The site on this bacterial SCP domain-containing protein posed a mixed chemical problem. It offered the exposed edge of a β-strand, whose backbone needed hydrogen-bond partners, flanked by aromatic rings, a proline and scattered polar groups. A binder had to satisfy that backbone while fitting side chains to the uneven surface on either side.

Target sequence: MANFQADALAQVNAFRAQPRTCGSTTYPAVPALAWNDKLTQAAYGHSLDMATKNYFSHTSQDGRTFDQRISATGYTWSSVAENIAAGPRTMSAVMSGWQASPGHCANIMSGTVTQIGLSCAKSAGSTYGTYWTMELAKPR

Starting 86-residue minibinder: MLLRKREPSPPKIRPNGGRLVLKQAEITRDGGRYRLRLSSSYELDGVKMESKFNEVDDDDDEDEEEELEELEEELEKFLELFEEEE

Modelled complex:
């Protein structure tokens, strides 16, 4: 089975490798992102929180902001971004959705971030069923 | 201290029916460091999406005017995503 990490990296870095227009704003091609396990831990924790507690927000139920969740893993950063989505059932679906959204597209095309973590959590009893979190960051 | 802020605007409906909202765009200064905060939401075909971006100047640099100008350029580039097409 092709793994989740390889699929995510292939799609996000293929997008970053060419100039892209987000909304009506053009972004130059940017270097490939590197996978980071701490960013992925933060992403999974948030996806799981949203799925199990049935909410959709950048702010965790315990009150933490996304940058605090990243810092809690021991990752020190100078730039951080978070894309979240509820409802997509595949990697291609969530990537297409984020790429079509001007603000999420801009986060993906950011030249200030160098690392990525990504995760999805599922809950059949939740409003949207699937909850995706992408963390992008530049280490300090 | 709040240095720049753009208030949220009404949702912009994209040609494909997507609902785009500017939620936050501000620069603040705390403890001698500038902080940029950007946020948006997007909804299409029952899928909800939200984005956030935070940057703190990573600064041993003594040129505060240049640092603020860089963050202001990032803020304006973000705001262009929400401009009406003429």
């Amino acid at each position: 089975m092709a793994n989740f990490q390889a699929d995510a990296l292939a799609q996000v870095n293929a997008f970053r490798a060419q100039p892209r227009t987000c909304g009506s704003t053009t972004y130059p091609a940017v270097p490939a992102l590197a996978w980071n396990d701490k960013l992925t831990q933060a992403a999974y924790g948030h996806s799981l929180d949203m799925a199990t507690k049935n909410y959709f927000s950048h702010t965790s139920q315990d009150g933490r902001t996304f940058d605090q969740r990243i810092s809690a893993t021991g990752y020190t950063w100078s730039s951080v971004a978070e894309n979240i989505a509820a409802g997509p059932r595949t990697m291609s679906a969530v990537m297409s959705g984020w790429q079509a959204s001007p603000g999420h597209c801009a986060n993906i095309m950011s030249g200030t971030v160098t690392q990525i973590g990504l995760s999805c959590a599922k809950s059949a009893g939740s409003t949207y069923g699937t909850y995706w979190t992408m963390e992008l960051a530049k280490p300090r | 201290m709040l240095l720049r802020k753009r208030e949220p605007s009404p949702p912009k409906i994209r040609p494909n029916g997507g609902r785009l909202v500017l939620k936050q765009a501000e620069i603040t200064r705390d403890g001698g460091r500038y902080r940029l905060r950007l946020s948006s939401s997007y909804e299409l075909d029952g899928v909800k999406m939200e984005s956030k971006f935070n940057e703190v100047d990573d600064d041993d640099d003594e040129d505060e005017e240049e640092e603020l100008e860089e963050l202001e350029e990032e803020l304006e580039k973000f705001l262009e995503l929400f401009e009406e097409e003429e």

The binder laid its fifth strand along that edge, pairing with the target's Ser78, Val80, Glu82, Ile84 and Ala86. Its helix and neighbouring strands reached the target's Pro102 and the stretch from Cys22 to Tyr27. Every structure and effect described here came from computational modelling, and none was measured. Each mutant was built on the incumbent, the best design up to that point, and compared with it.

## Mutant 1: positions 42, 54 and 81

The predicted effect of alanine in place of Tyr42, histidine in place of Asn54 and arginine in place of Leu81 was a large reduction in binding. Tyr42 had covered the target's Ala100, Ser101 and Pro102, Leu81 its Cys22 and Pro102, and Asn54 had hydrogen-bonded to its Asp67. The mutant could not be placed reliably, so its contacts were unknown. Stripping nonpolar cover from Pro102 was one possible cause. The starting design stayed.

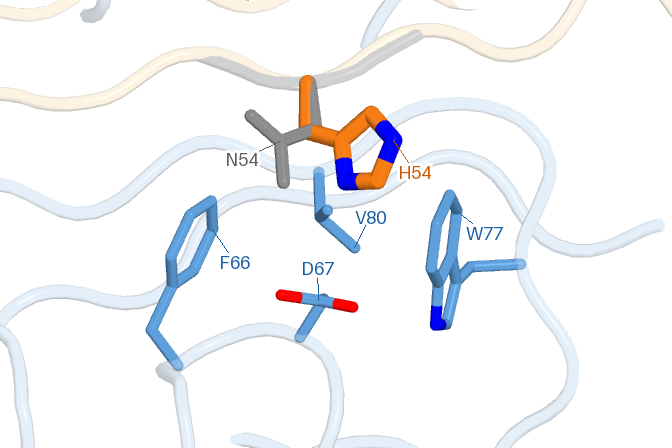
Histidine in place of Asn54 near the target's Phe66, Asp67, Trp77 and Val80, with the old side chain gray, the new one orange and target residues blue. The close-ups each come from a single predicted structure, whose polar contacts are dashed; the discussion ignores those that don't recur across predictions.

## Mutant 2: positions 54 and 80

With tryptophan in place of Asn54 and serine in place of Glu80, the mutant was modelled as stronger than the incumbent. Trp54 gave up the hydrogen bond to the target's Asp67 but lay against Thr65, Phe66 and Asp67, keeping the backbone pairing with Val80. Ser80 hydrogen-bonded to the target's Thr25, which the glutamate had only grazed, and the binder's Phe53 reached the target's Thr112. Either change could have helped, and both were carried forward.

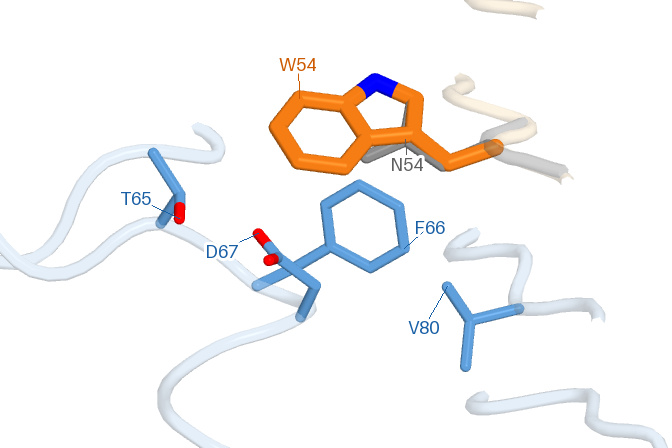
Tryptophan in place of Asn54, with the target's Thr65, Phe66, Asp67 and Val80.

## Mutant 3: positions 20 and 81

Glutamine in place of Leu20 and isoleucine in place of Leu81 likely made binding much weaker. Gln20 still met the target's Pro102, but brought a polar amide to a nonpolar ring. Ile81 kept Pro102, lost the target's Cys22, touched Tyr27 and made backbone hydrogen bonds with Ser24 and Thr25. Its branching near the backbone may have fitted poorly, though the two changes could not be separated. Neither was kept.

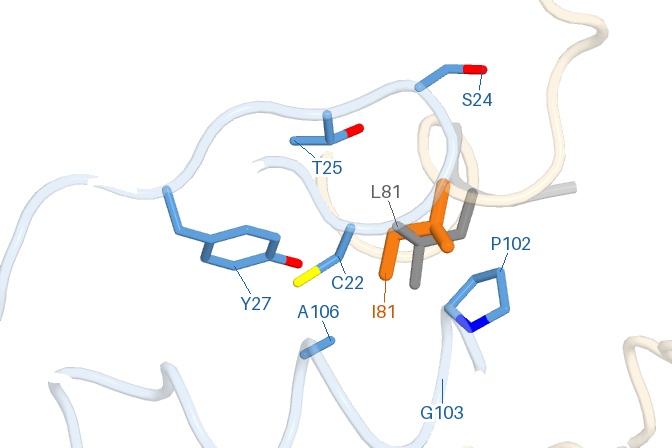
Isoleucine in place of Leu81, with target residues including Cys22, Ser24, Thr25, Tyr27 and Pro102.

## Mutant 4: position 54

The computed effect of leucine in place of Trp54 was an improvement in binding. Leucine let go of the target's Thr65, kept Phe66 and Asp67, and added side-chain contact with Trp77 and Val80. The smaller aliphatic group apparently settled into this hydrophobic patch better than the broad indole had. This mutant became the incumbent.

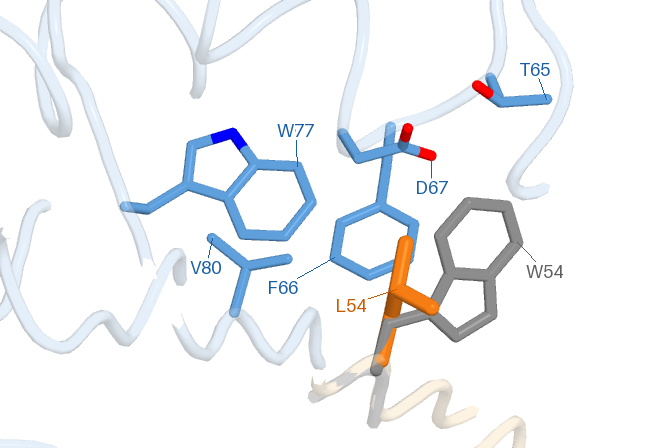
Leucine in place of Trp54, with the target's Thr65, Phe66, Asp67, Trp77 and Val80.

## Mutant 5: position 47

Alanine in place of Val47 was predicted to be about equivalent to the incumbent. Both side chains rested on the target's Pro88, suggesting that a methyl group sufficed there. Val47 was retained.

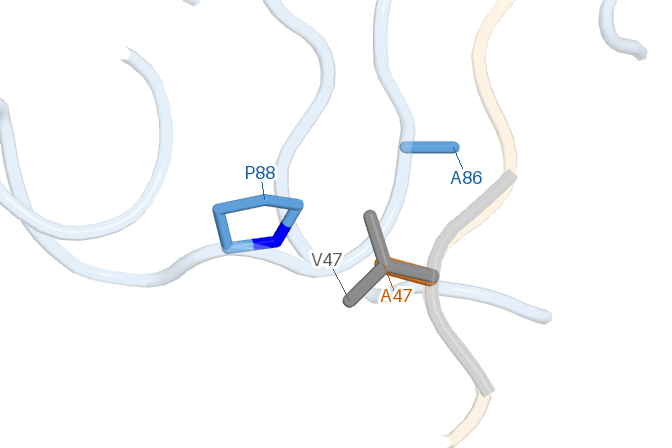
Alanine in place of Val47, with the target's Ala86 and Pro88.

## Mutant 6: positions 42 and 74

Phenylalanine in place of Tyr42 and asparagine in place of Glu74 likely left binding neither stronger nor weaker. Phe42 covered the same target residues, Ala100 to Pro102, so the tyrosine hydroxyl seemed dispensable. Asn74 lost a marginal contact with the target's Thr112, and the binder's Arg14 came off the target's Pro102, at no evident cost. The incumbent stood.

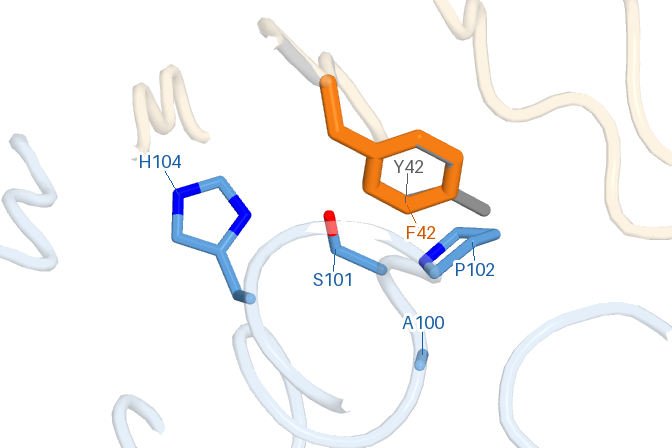
Phenylalanine in place of Tyr42, with the target's Ala100, Ser101, Pro102 and His104.

## Mutant 7: position 54

The modelled effect of valine in place of Leu54 was roughly neutral. Valine lost side-chain contact with the target's Asp67 and Val80 but still reached Phe66 and Trp77, with the backbone pairing intact. Those aromatic neighbours may have supplied most of this position's value. Leu54 remained.

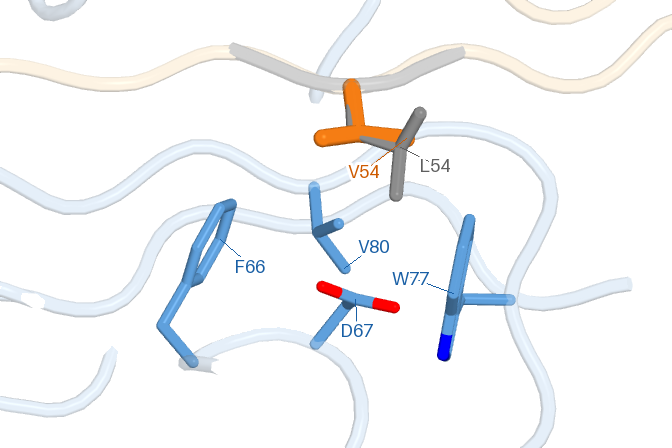
Valine in place of Leu54, with the target's Phe66, Asp67, Trp77 and Val80.

## Mutant 8: positions 48, 50 and 59

With proline in place of Lys48, lysine in place of Glu50 and glutamate in place of Asp59, predicted binding was stronger than the incumbent's. Pro48 kept the target's Phe56 and Tyr128 and now nestled against Ala86 as well as pairing with its backbone; the ring may also have stiffened the strand. Lys50 preserved the glutamate's contacts with the target's Phe56, His58, Ile84 and His104, and added a hydrogen bond to the Phe56 backbone. Position 59 had no lasting target contact either way. Credit could not be divided, and all three changes were carried forward.

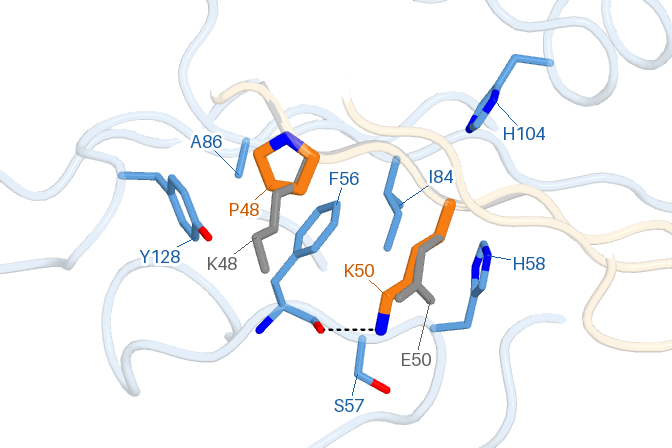
Lysine in place of Glu50 and proline in place of Lys48, with target residues including Phe56, His58, Ile84, Ala86 and Tyr128.

## Mutant 9: position 74

Glutamine in place of Glu74 likely made little difference to binding. Both only brushed the target's Thr112, so the charge seemed unimportant at this fringe position. Glu74 stayed.

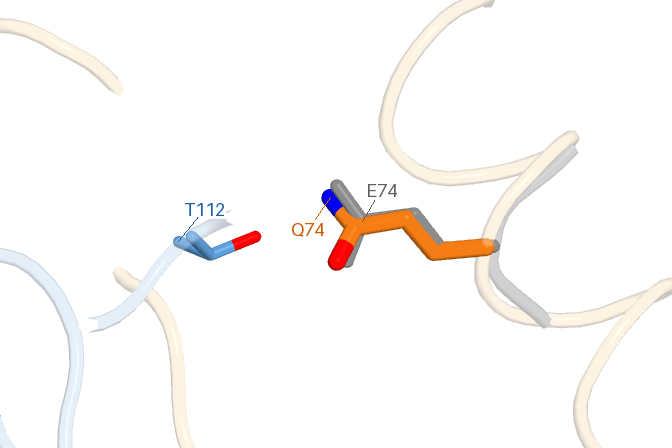
Glutamine in place of Glu74, with the target's Thr112.

## Mutant 10: positions 51, 54 and 80

The predicted effect of lysine in place of Ser51, isoleucine in place of Leu54 and alanine in place of Ser80 was a reduction in binding. Lys51 kept its backbone bonds to the target's His58 and His104 and added hydrogen bonds to Gly103 and Asn107. However, Ala80 could not hydrogen-bond to the target's Thr25, and Ile54 lost side-chain contact with Val80. The binder's Glu55 and Leu81 also parted from the target's Ser79 and Thr25, respectively. These losses, or the cost of confining a lysine, may have outweighed the new bonds. The changes were dropped.

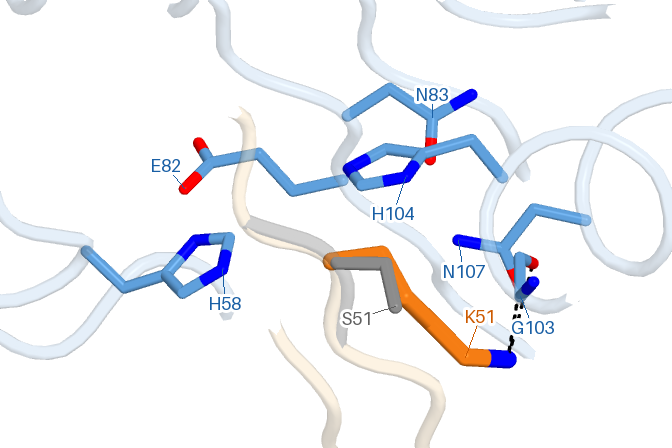
Lysine in place of Ser51, with target residues including His58, Gly103, His104 and Asn107.

## Mutant 11: positions 14, 48 and 52

With tyrosine in place of Arg14, valine in place of Pro48 and glutamate in place of Lys52, the mutant was computed to be weaker than the incumbent. Tyr14 only skimmed the target's Pro102, while Val48 and Glu52 reproduced their predecessors' contacts, so contacts explained little. Glu52 did put a negative charge near the target's Glu82, and Val48 lacked proline's rigidity; either might have mattered. The incumbent held.

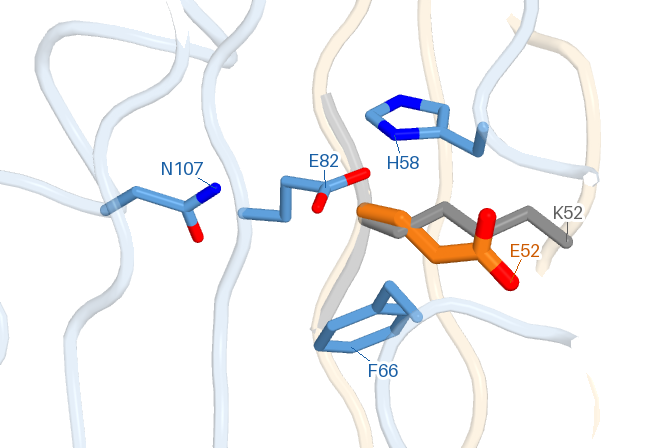
Glutamate in place of Lys52, with the target's His58, Phe66, Glu82 and Asn107.

## Mutant 12: positions 77 and 83

Leucine in place of Lys77 and aspartate in place of Glu83 likely weakened binding. Lys77 had lain along the target's Thr25 and Tyr27, which leucine hardly reached, while position 83 stayed at the margin of the target's Ser24. The binder's Leu81 gained contacts, but its Leu20 left the target's Pro102, its Glu55 left Ser79, and its Lys50 lost the bond to Phe56. This suggested a wider shift in fit, and neither change was kept.

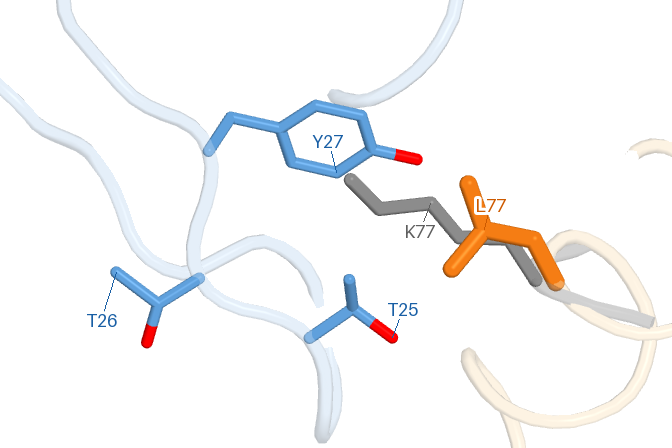
Leucine in place of Lys77, with the target's Thr25, Thr26 and Tyr27.

## Mutant 13: position 85

The modelled effect of leucine in place of Glu85 was about neutral. Either loop side chain leaned on the target's Ser24, a small polar residue that presumably offered leucine little to bury. Glu85 was retained.

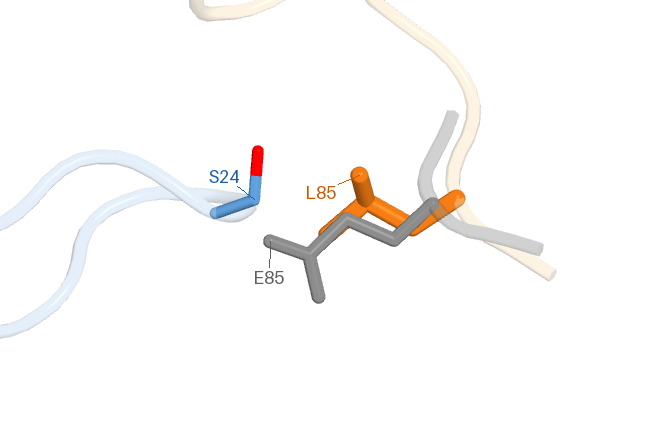
Leucine in place of Glu85, with the target's Ser24.

## Mutant 14: positions 42 and 50

Threonine in place of Tyr42 and histidine in place of Lys50 gave weaker predicted binding than the incumbent. Thr42 lost the target's Ala100 and Pro102 and only grazed Ser101 and His104. His50 kept the strand pairing but lacked the hydrogen bond to the target's Phe56, and the binder's Leu54 came away from the target's Phe66. Losing the ring at position 42 was a plausible cause, though not an isolated one. The incumbent stayed.

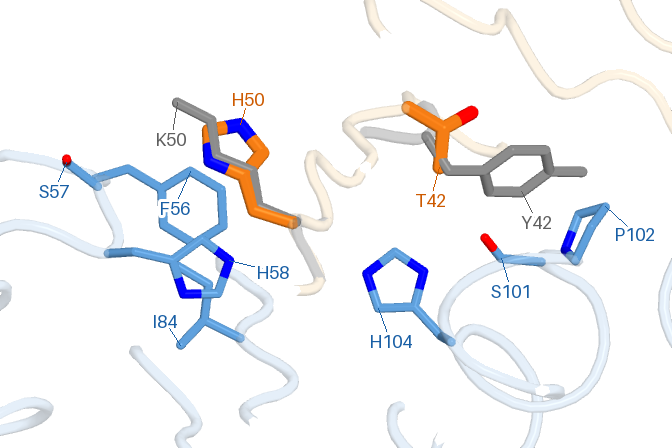
Histidine in place of Lys50 and threonine in place of Tyr42, with target residues including Phe56, His58, Ser101, Pro102 and His104.

## Mutant 15: positions 55 and 77

Methionine in place of Glu55 and glutamate in place of Lys77 likely left binding much as it was. Met55 exchanged the target's Ser79 for Thr112. Glu77 lost the target's Thr25 but kept Tyr27, which the binder's Leu81 now also touched. A positive charge at position 77 therefore seemed unnecessary. Neither change was adopted.

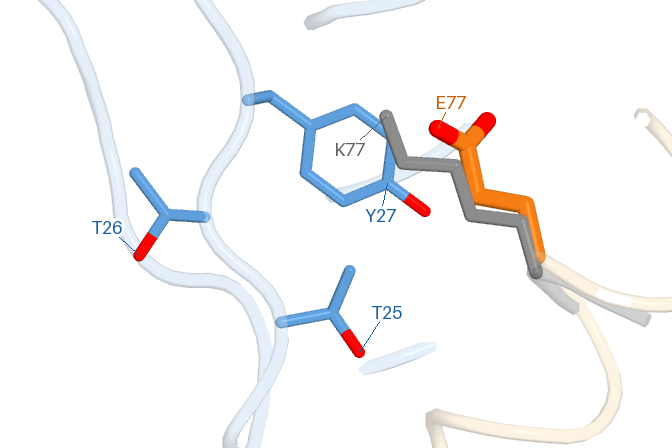
Glutamate in place of Lys77, with the target's Thr25, Thr26 and Tyr27.

## Mutant 16: positions 50 and 56

The computed effect of arginine in place of Lys50 and isoleucine in place of Val56 was essentially neutral. Ile56 matched valine against the target's Trp77 and Ser78. Arg50 kept every contact except the hydrogen bond to the target's Phe56 backbone, which suggested that this bond was not decisive. The incumbent stood.

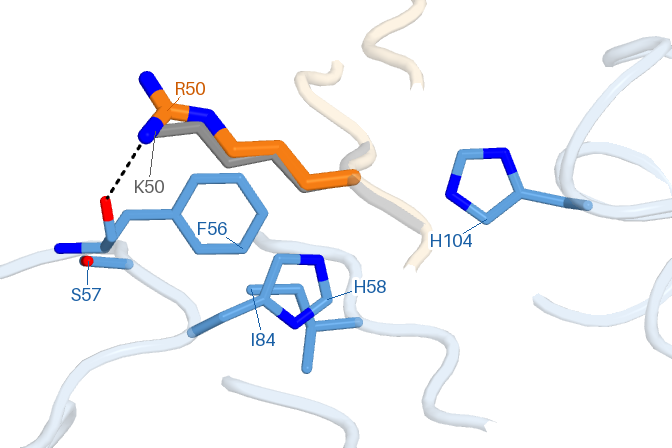
Arginine in place of Lys50, with the target's Phe56, Ser57, His58, Ile84 and His104.

## Mutant 17: position 49

Glutamine in place of Met49 was modelled as about equivalent to the incumbent. It occupied the same space among the target's Ala85, Gly97, Trp98 and His104, adding a hydrogen bond to the Gly97 backbone. That bond may have just repaid the cost of burying an amide. Met49 remained.

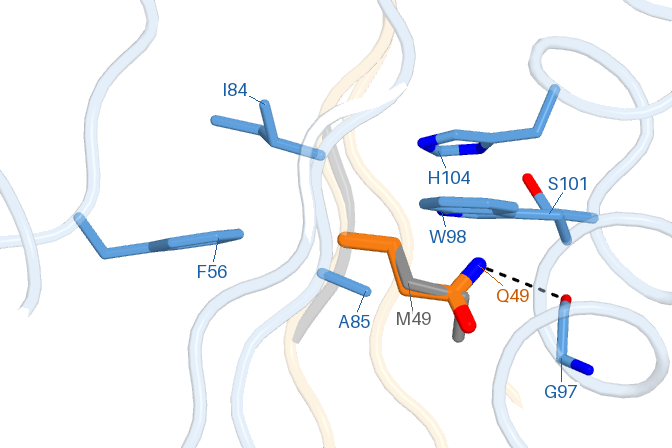
Glutamine in place of Met49, with target residues including Ala85, Gly97, Trp98 and His104.

## Mutant 18: positions 47, 81 and 85

Leucine in place of Val47, tyrosine in place of Leu81 and proline in place of Glu85 likely made binding far weaker. Leu47 moved from the target's Pro88 to Gly87, and Pro85 lost the target's Ser24. Tyr81 kept the target's Cys22, Thr25 and Pro102, added Ala106 and hydrogen-bonded to Tyr27. The contacts alone did not explain so large a drop; a crowded ring or a loop distorted by proline might have contributed. The changes were discarded.

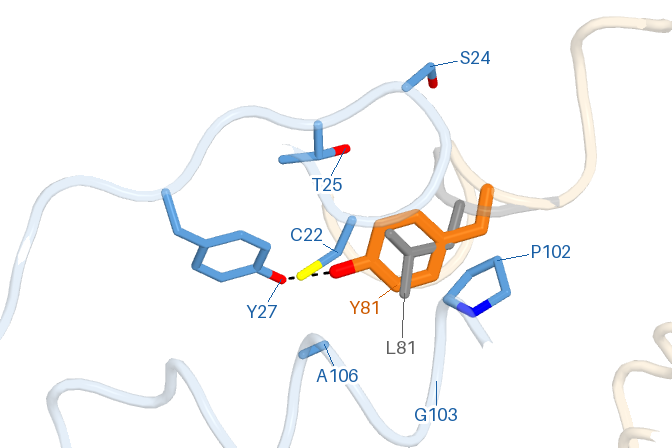
Tyrosine in place of Leu81, with target residues including Cys22, Thr25, Tyr27, Pro102 and Ala106.

## The resulting design

Mutant 8 was the best overall, with a confidently modelled interface and far better predicted binding than the start. It carried Pro48, Lys50, Leu54, Glu59 and Ser80.

Final sequence: MLLRKREPSPPKIRPNGGRLVLKQAEITRDGGRYRLRLSSSYELDGVPMKSKFLEVDDEDDEDEEEELEELEEELEKFLSLFEEEE

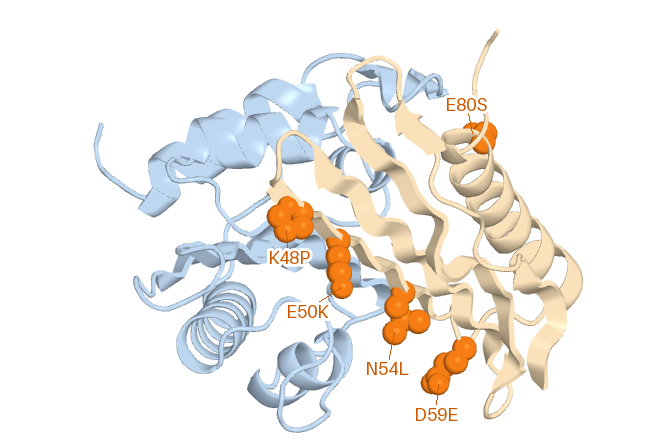
The whole final complex, with the target pale blue, the binder pale orange and side chains that differ from the start as orange spheres.

## What the target wanted

The predictions favored a binder strand, residues 48 to 56, paired with the target's exposed edge. The clearest side-chain preference was at binder position 54, facing the target's Phe66 and Trp77: leucine beat tryptophan, and valine served about as well. Proline at 48, lysine at 50 and serine at 80 belonged to favored combinations, without individual proof. Arginine appeared acceptable at 50, as did methionine or glutamine at 49.

Around the target's Pro102, the predictions favored tyrosine or phenylalanine at binder position 42 and leucine at 20 and 81. Every mutant that replaced Leu81 fared far worse, although each carried other changes. On similarly shared evidence, small residues at 42, glutamine at 20, lysine at 51, glutamate at 52 and leucine at 77 were best avoided. Binder positions 47, 74 and 85 tolerated the single changes tried, and added hydrogen bonds did not by themselves signal stronger predicted binding.